Nanobody substitutions against a KTSC domain-containing protein

The starting design is a 126-residue nanobody modelled against a KTSC domain-containing protein from Bacteroidota, whose sequence here may be just one domain. All structures and binding effects are computed, and experiments could show something different.

Target: MNFKIDNRTYEIIRATDVDRDGIGIELWDRDNQKLILEIFRHDDKKKLMFSCDKGELPLEVVERFLREFEERVGRKFQEDNWED

Starting nanobody: QVQLQESGGGLVAAGGSLRLSCAASGNISSFNLLGWYRQAPGKERELVASIYGESLTFYADSVKGRFTISRDNAKNTVYLAMASLKPEDTAVYYCAATRKLVGASDVSKESAYQYWGQGTQVTVSS

Predicted structure:
């Protein structure tokens, strides 16, 4: 999902990776092609982890990112290991 | 089943330009990763360029600044614009895509791609 705030374009991507058991959401600065924020739900460890790059963001961007996390990922941990 | 078909290859002089197209039989807006690979004779297949998500692009160092990957979701087509072509760009070029959920760390991994085209030959003459 792309959106523009103050002439800067952001992209939000629902994502996983092969090294972690879970699902997350990524915020990208599209203009600089830089990953800015991540929330990852570690389903194996039952933890929600937030990571960020340095700097400032418009609060509206952060608010939208958090809404997308709640809507597209959610806080409920998935029990993967015994379901396989 | 998604089918990918490349076109636009051919013979071109060094310093020239080509634009490759990759037509998809399915809706490309649903793909998480789209890419172009190439394989020169006697060499392993290598990533040339990829699109992650809707608009994030990544390039091999050897083509950076010369090649541009793009997508047109309305036409279900991925493009590779190639400029300042060199003889070492001579290869079969493959379009690739995946619908699997992937992440930032997967954008350069060949194993992330589910669907592959048949390839189109690009030959750059010196």
């Amino acid at each position: 999902m792309n959106f523009k705030i103050d002439n800067r374009t952001y992209e939000i991507i629902r994502a996983t990776d092969v090294d972690r058991d879970g699902i997350g959401i990524e915020l990208w600065d599209r203009d600089n092609q830089k990953l800015i924020l991540e929330i990852f739900r570690h389903d194996d460890k039952k933890k929600l982890m937030f990571s960020c790059d340095k700097g400032e963001l418009p609060l509206e961007v952060v608010e939208r990112f958090l809404r997308e996390f709640e809507e597209r990922v959610g806080r409920k941990f998935q029990e993967d290991n015994w379901e396989d | 089943q998604v089918q990918l078909q490349e076109s636009g290859g051919g013979l071109v002089a060094a310093g020239g330009s080509l634009r490759l197209s990759c037509a998809a039989s399915g809706n490309i807006s649903s793909f998480n990763l789209l890419g172009w690979y190439r394989q020169a004779p006697g060499k392993e297949r290598e990533l040339v360029a990829s699109i992650y998500g809707e608009s994030l692009t990544f390039y091999a160092d050897s083509v950076k600044g010369r090649f541009t990957i793009s997508r047109d979701n309305a036409k279900n087509t991925v493009y590779l614009a190639m400029a300042s072509l060199k003889p070492e760009d001579t290869a079969v070029y493959y379009c690739a895509a995946t619908r699997k959920l992937v992440g930032a760390s997967d954008v350069s991994k060949e194993s992330a791609y589910q669907y592959w085209g048949q390839g189109t030959q690009v030959t750059v003459s010196s």

Numbering runs sequentially along each chain, without an antibody scheme. The nanobody sits on the target's strands through CDR2 and CDR3. In CDR2, Y52 lies against target I13 and W28 and hydrogen-bonds to E26, while residues 54 to 58 meet target N2, E11, W28, R30 and Q33. In CDR3, L101 covers target R14 to T16, V102 and G103 pair with the T16 backbone, and A104 touches target E26 and W28.

Each candidate is compared with the parent, the best design so far, and its substitutions are kept only if it becomes the new parent. Substitutions are always in the nanobody.

1. When introduced into this binder, S55R is predicted to impair binding. The CDR2 serine hydrogen-bonds to target E11 and R30, whereas the arginine variant cannot be placed reliably. A long, positive side chain may be unwelcome beside R30.

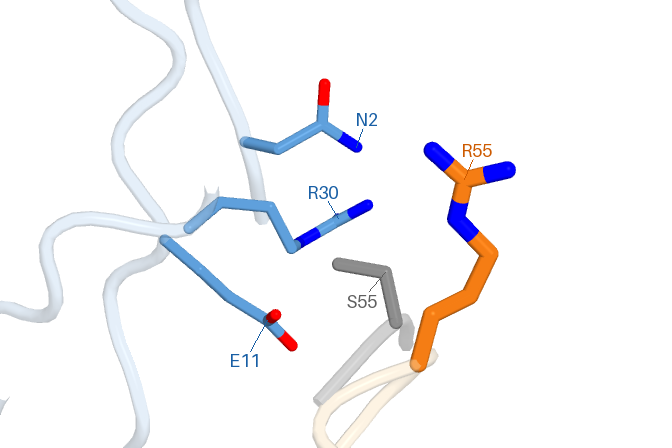
S55R near target N2, E11 and R30, with the old side chain gray, the new one orange and target residues blue. Throughout, dashed lines are the polar contacts of just the one model drawn; only those that persist from model to model count as bonds in the text.

2. In the F58L variant, the binder's predicted hold is about the same. Leucine rests against target W28 as phenylalanine does, so this CDR2 contact seems not to need a ring. The parent stays.

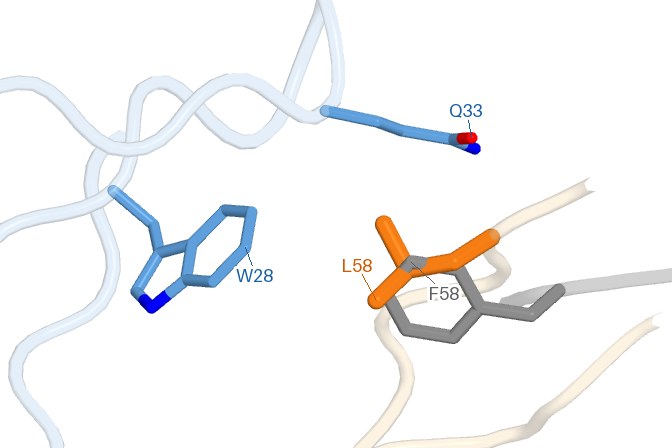
F58L with target W28 and Q33.

3. When N32Q is introduced into the parent, predicted binding is greatly improved. The CDR1 asparagine has no lasting contact, but glutamine, one methylene longer, hydrogen-bonds to the backbone of target R14. The extra reach plausibly helps, and CDR2 also gains contacts with target M1 and N2. This becomes the parent.

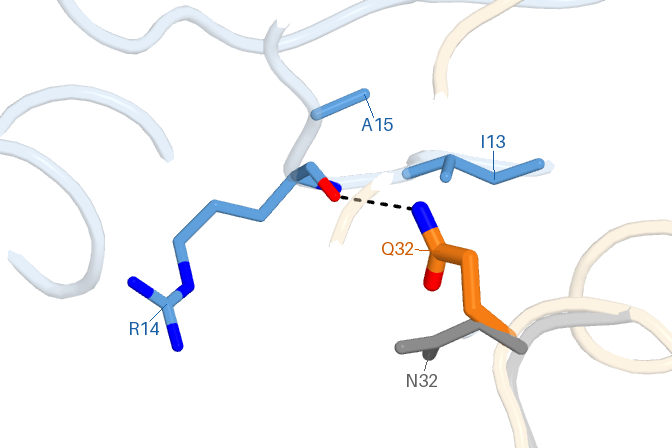
N32Q with target I13, R14 and A15.

4. E54D is predicted to impair binding. The CDR2 glutamate touches target M1 and hydrogen-bonds to its backbone. Aspartate keeps the bonds to target N2 and E11 but loses M1, probably for lack of reach, and its charge still sits near the negative E11.

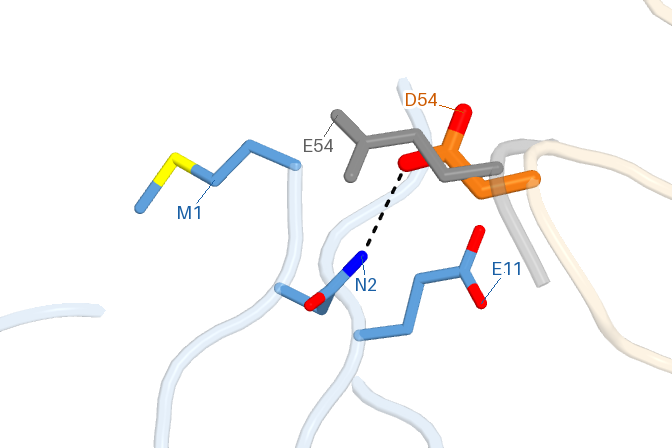
E54D with target M1, N2 and E11.

5. In the E54S variant, the modelled hold is weaker. Serine removes the like-charge pairing and hydrogen-bonds to target E11, but gives up M1 and N2. Those contacts apparently outweigh any relief from repulsion.

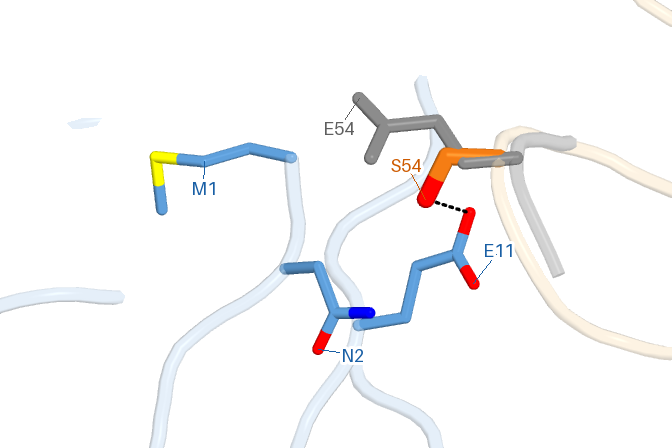
E54S with target M1, N2 and E11.

6. With Y52H in the parent, predicted binding is greatly weakened. Tyrosine lays its ring against target I13 and W28 while hydrogen-bonding to E26. The histidine variant has no dependable binding mode, perhaps because the smaller ring cannot do both jobs.

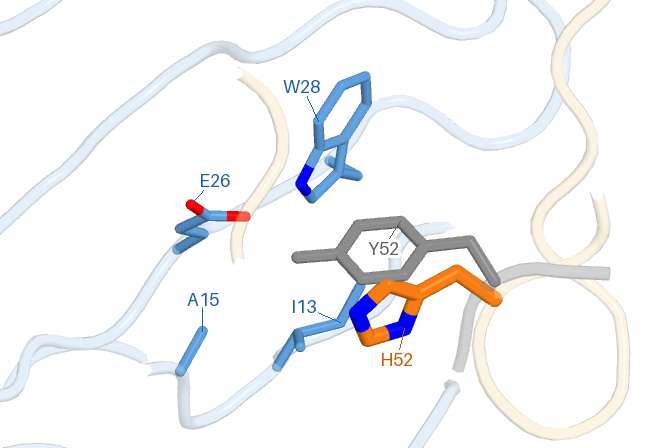
Y52H with target I13, A15, E26 and W28.

7. Introduced together, S55L and D106N improve predicted binding. L55 trades serine's side-chain hydrogen bonds for contact with target N2 and R30, while its backbone bonds to E11 and R30. In CDR3, D106 touches target D17 and bonds to the V18 backbone, whereas N106 makes no persistent contact here. Better packing or one less negative charge beside D17 could be responsible, and we cannot separate them. Both pass into the new parent.

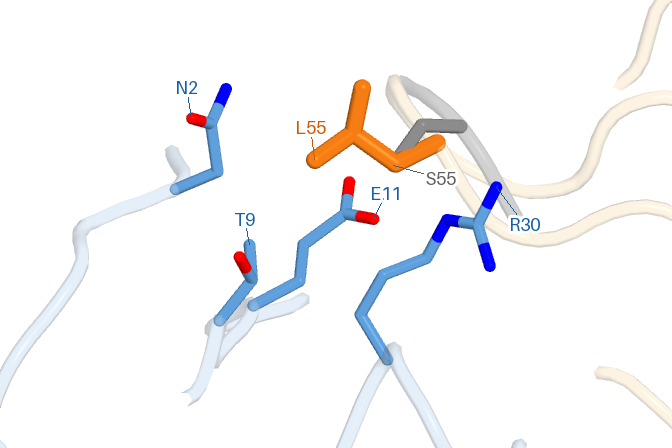
S55L with target N2, T9, E11 and R30.

8. In the L101V variant, the predicted hold is far weaker. L101 hydrogen-bonds to target T16 through its backbone, and with valine the complex becomes uncertain. Valine has the same backbone groups, so branching close to the main chain may be what disturbs this part of CDR3.

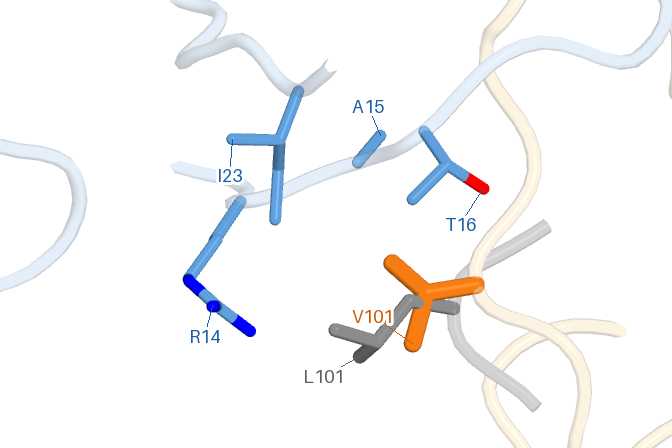
L101V with target R14, A15, T16 and I23.

9. When Y52Q and L55A enter the parent, predicted binding is greatly weakened, and no trustworthy arrangement emerges. The pair removes the ring against target I13 and W28 and the leucine against N2 and R30. Either loss could matter.

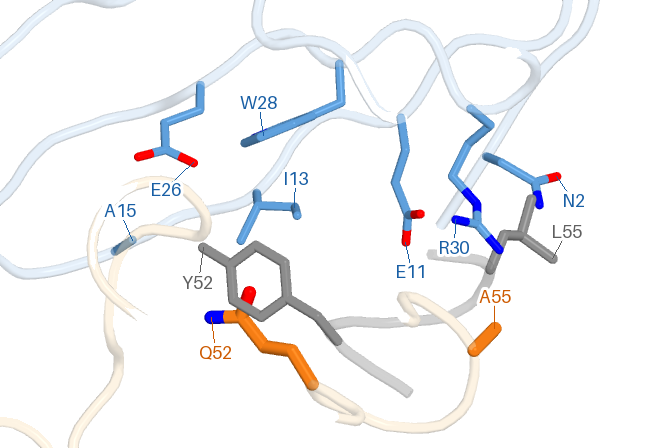
Y52Q and L55A with target N2, E11, I13, E26, W28 and R30.

10. Together, Y52N and L55H are predicted to impair binding severely. Again the binder's position is unresolved. Asparagine is probably too short to span target I13, W28 and E26 as tyrosine does, but the more polar histidine beside R30 may contribute too.

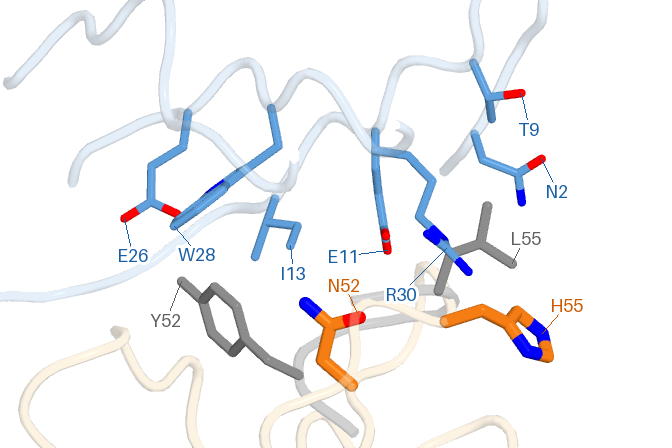
Y52N and L55H, laid onto the parent's pose, with target E11, I13, E26, W28 and R30.

11. In the L101K variant, the computed hold is weaker. Lysine preserves the backbone bonds to target T16, but the binder shifts. G103 and A104 gain backbone bonds, while Y52 loses target E26 and W28, and Q32 loses R14. The cost seems to lie in those displaced contacts.

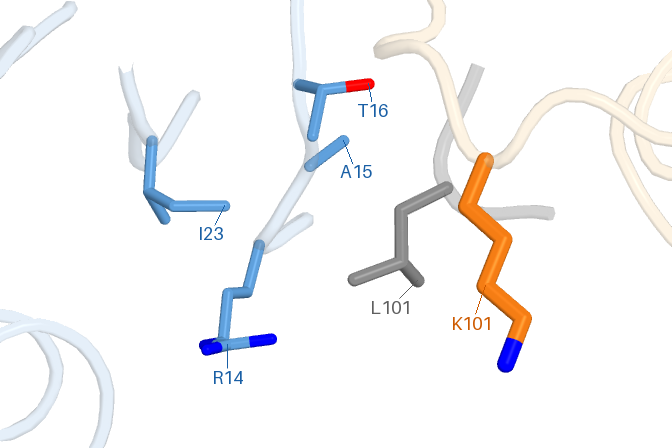
L101K with target R14, A15, T16 and I23.

12. With E54L and T57A in the parent, predicted binding is greatly weakened. L54 still touches target M1 but loses the hydrogen bonds to N2, and A57 keeps only its backbone bond to target Q33. Both remove polar contacts from CDR2, so neither can be singled out.

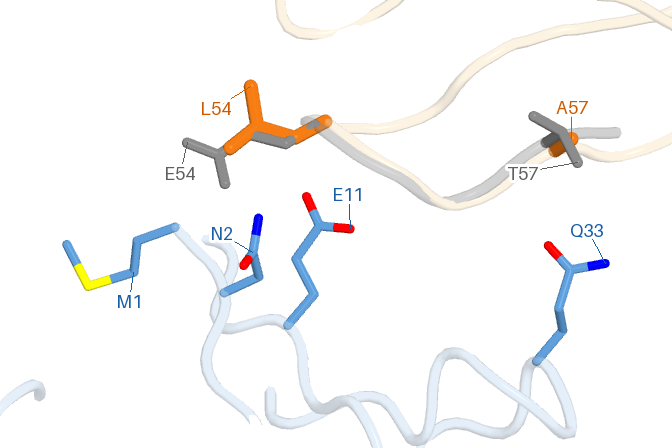
E54L and T57A with target M1, N2, E11 and Q33.

13. L56S is predicted to impair binding severely. The CDR2 leucine nestles among target W28, R30 and Q33, and the serine variant finds no convincing fit. Serine probably leaves too much of that surface uncovered.

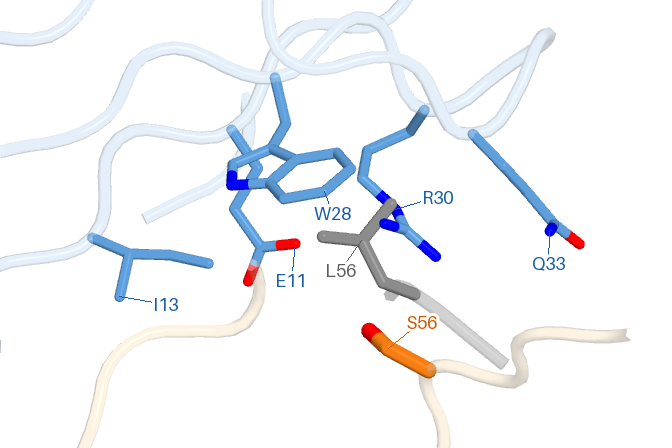
L56S with target E11, I13, W28, R30 and Q33.

14. In the Q32D variant, the predicted hold is far weaker. The bond to the target R14 backbone disappears, the binder shifts, and Y52 loses target E26 and W28. Aspartate is short like the original asparagine, and its carboxylate cannot donate a hydrogen bond, which may explain the loss.

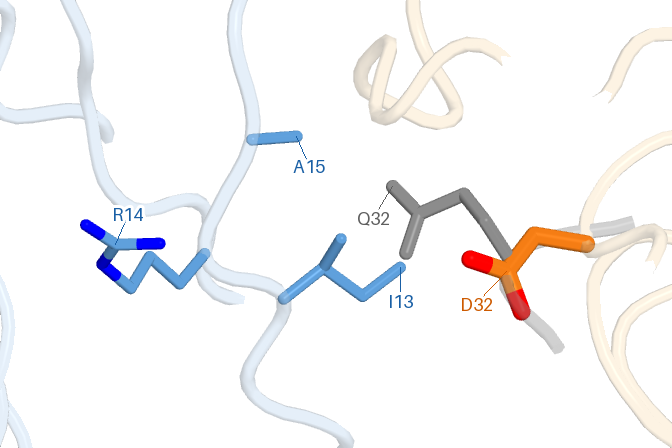
Q32D with target I13, R14 and A15.

15. When E54Q and A104F enter the parent, predicted binding is greatly weakened. Q54 keeps only its backbone bond to target E11, losing M1 and N2, while F104 touches target W28 as alanine does. Lost CDR2 contacts or added CDR3 bulk could each account for it.

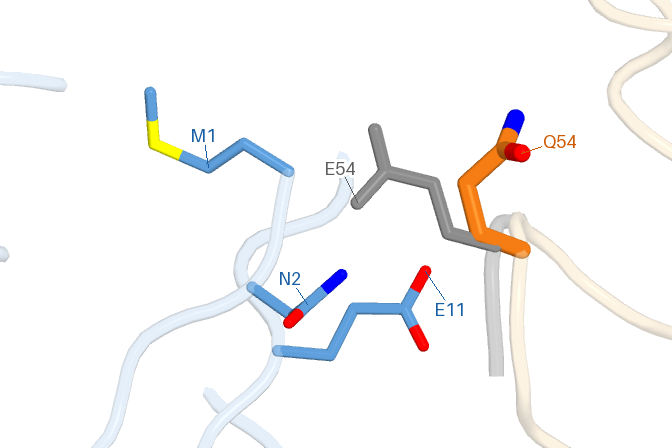
E54Q with target M1, N2 and E11.

16. L56Y improves predicted binding. Tyrosine keeps leucine's contacts with target W28, R30 and Q33, and also lies against E11 and hydrogen-bonds to it. A broad ring with a polar tip seems well matched to this mixed surface. Binder E54 gains a salt bridge to target R30 while leaving M1, and Q32 loses its bond to R14. This becomes the parent.

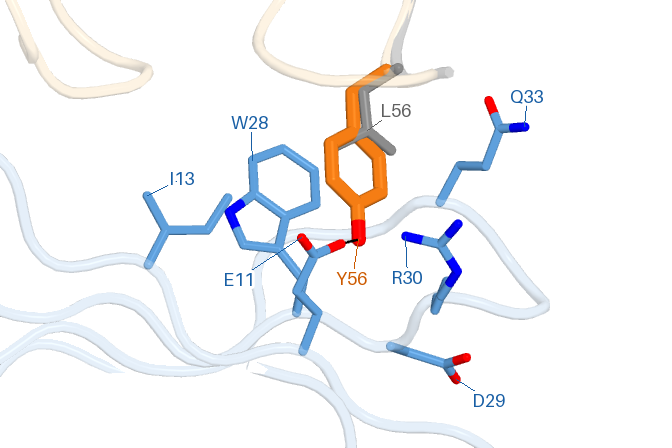
L56Y, with the old binder laid onto the new pose, near target E11, W28, R30 and Q33.

17. In the V102T variant, the modelled hold is far weaker. The CDR3 valine only grazes target A15, T16 and V18. Threonine pairs with the T16 backbone, but L101 loses its own pairing there, and the bridge from E54 to target R30 goes. Other contacts form, so these changes do not readily explain the size of the drop.

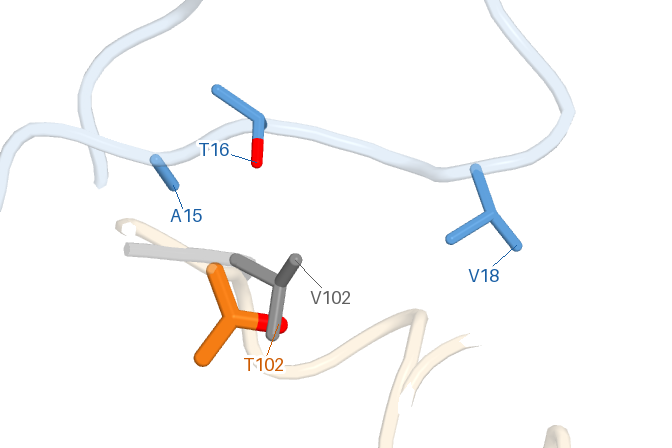
V102T with target A15, T16 and V18.

18. With A104N in the parent, predicted binding is greatly weakened. Alanine sits against target W28 with its backbone bonded to E26, while the asparagine variant cannot be positioned with confidence. There may be little room here for more than a methyl group.

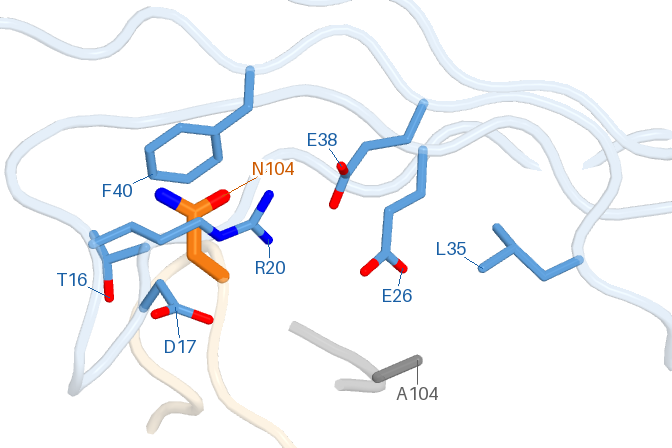
A104N, laid onto the parent's pose, with target T16, D17, R20, E26, L35, E38 and F40.

19. Together, Y52V and L101I are predicted to impair binding severely, leaving the complex ill-defined. Valine removes the ring and hydroxyl that meet target I13, W28 and E26. Isoleucine branches near the backbone that pairs with target T16. Both echo earlier single substitutions, and either might suffice.

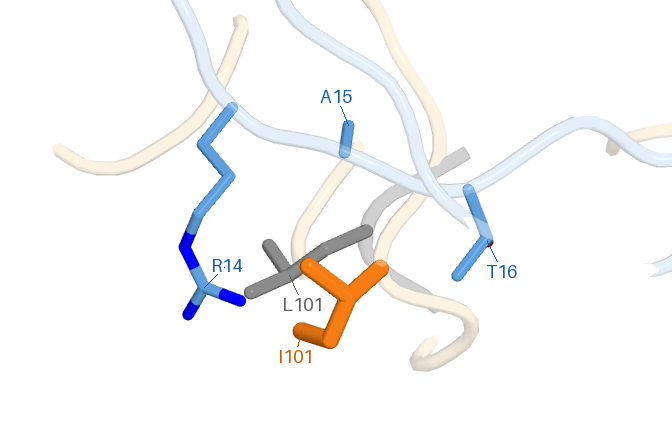
L101I with target R14, A15 and T16.

The best design is candidate 16, carrying N32Q, S55L, L56Y and D106N. It is predicted to bind far better than the start, and its modelled interface is confident.

Final nanobody: QVQLQESGGGLVAAGGSLRLSCAASGNISSFQLLGWYRQAPGKERELVASIYGELYTFYADSVKGRFTISRDNAKNTVYLAMASLKPEDTAVYYCAATRKLVGASNVSKESAYQYWGQGTQVTVSS

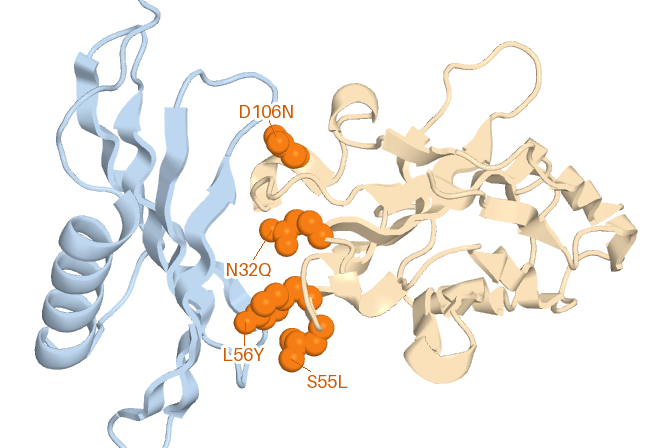
The final complex, with the target pale blue, the binder pale orange and side chains that differ from the start as orange spheres.

Against this target, the predictions favor a binder that covers W28 and reaches the polar groups around it. Tyrosines suit binder positions 52 and 56, bonding to target E26 and E11 respectively. Position 58 accepts phenylalanine or leucine. Glutamate is preferred at 54, where it ends up paired with target R30, and leucine fits at 55, though its benefit is only seen together with N106. Glutamine is favored at 32, even though its bond to R14 does not persist in the final model.

In CDR3, the predictions favor L101, V102 and a small A104, with the backbones of L101 and G103 bonded to target T16. Farther along, binder S105 and N106 hydrogen-bond to target D17, and K109 forms a salt bridge with D19. The models argue against smaller side chains at 52, 54 or 56, arginine at 55, aspartate at 32, valine or lysine at 101, threonine at 102 and added bulk at 104.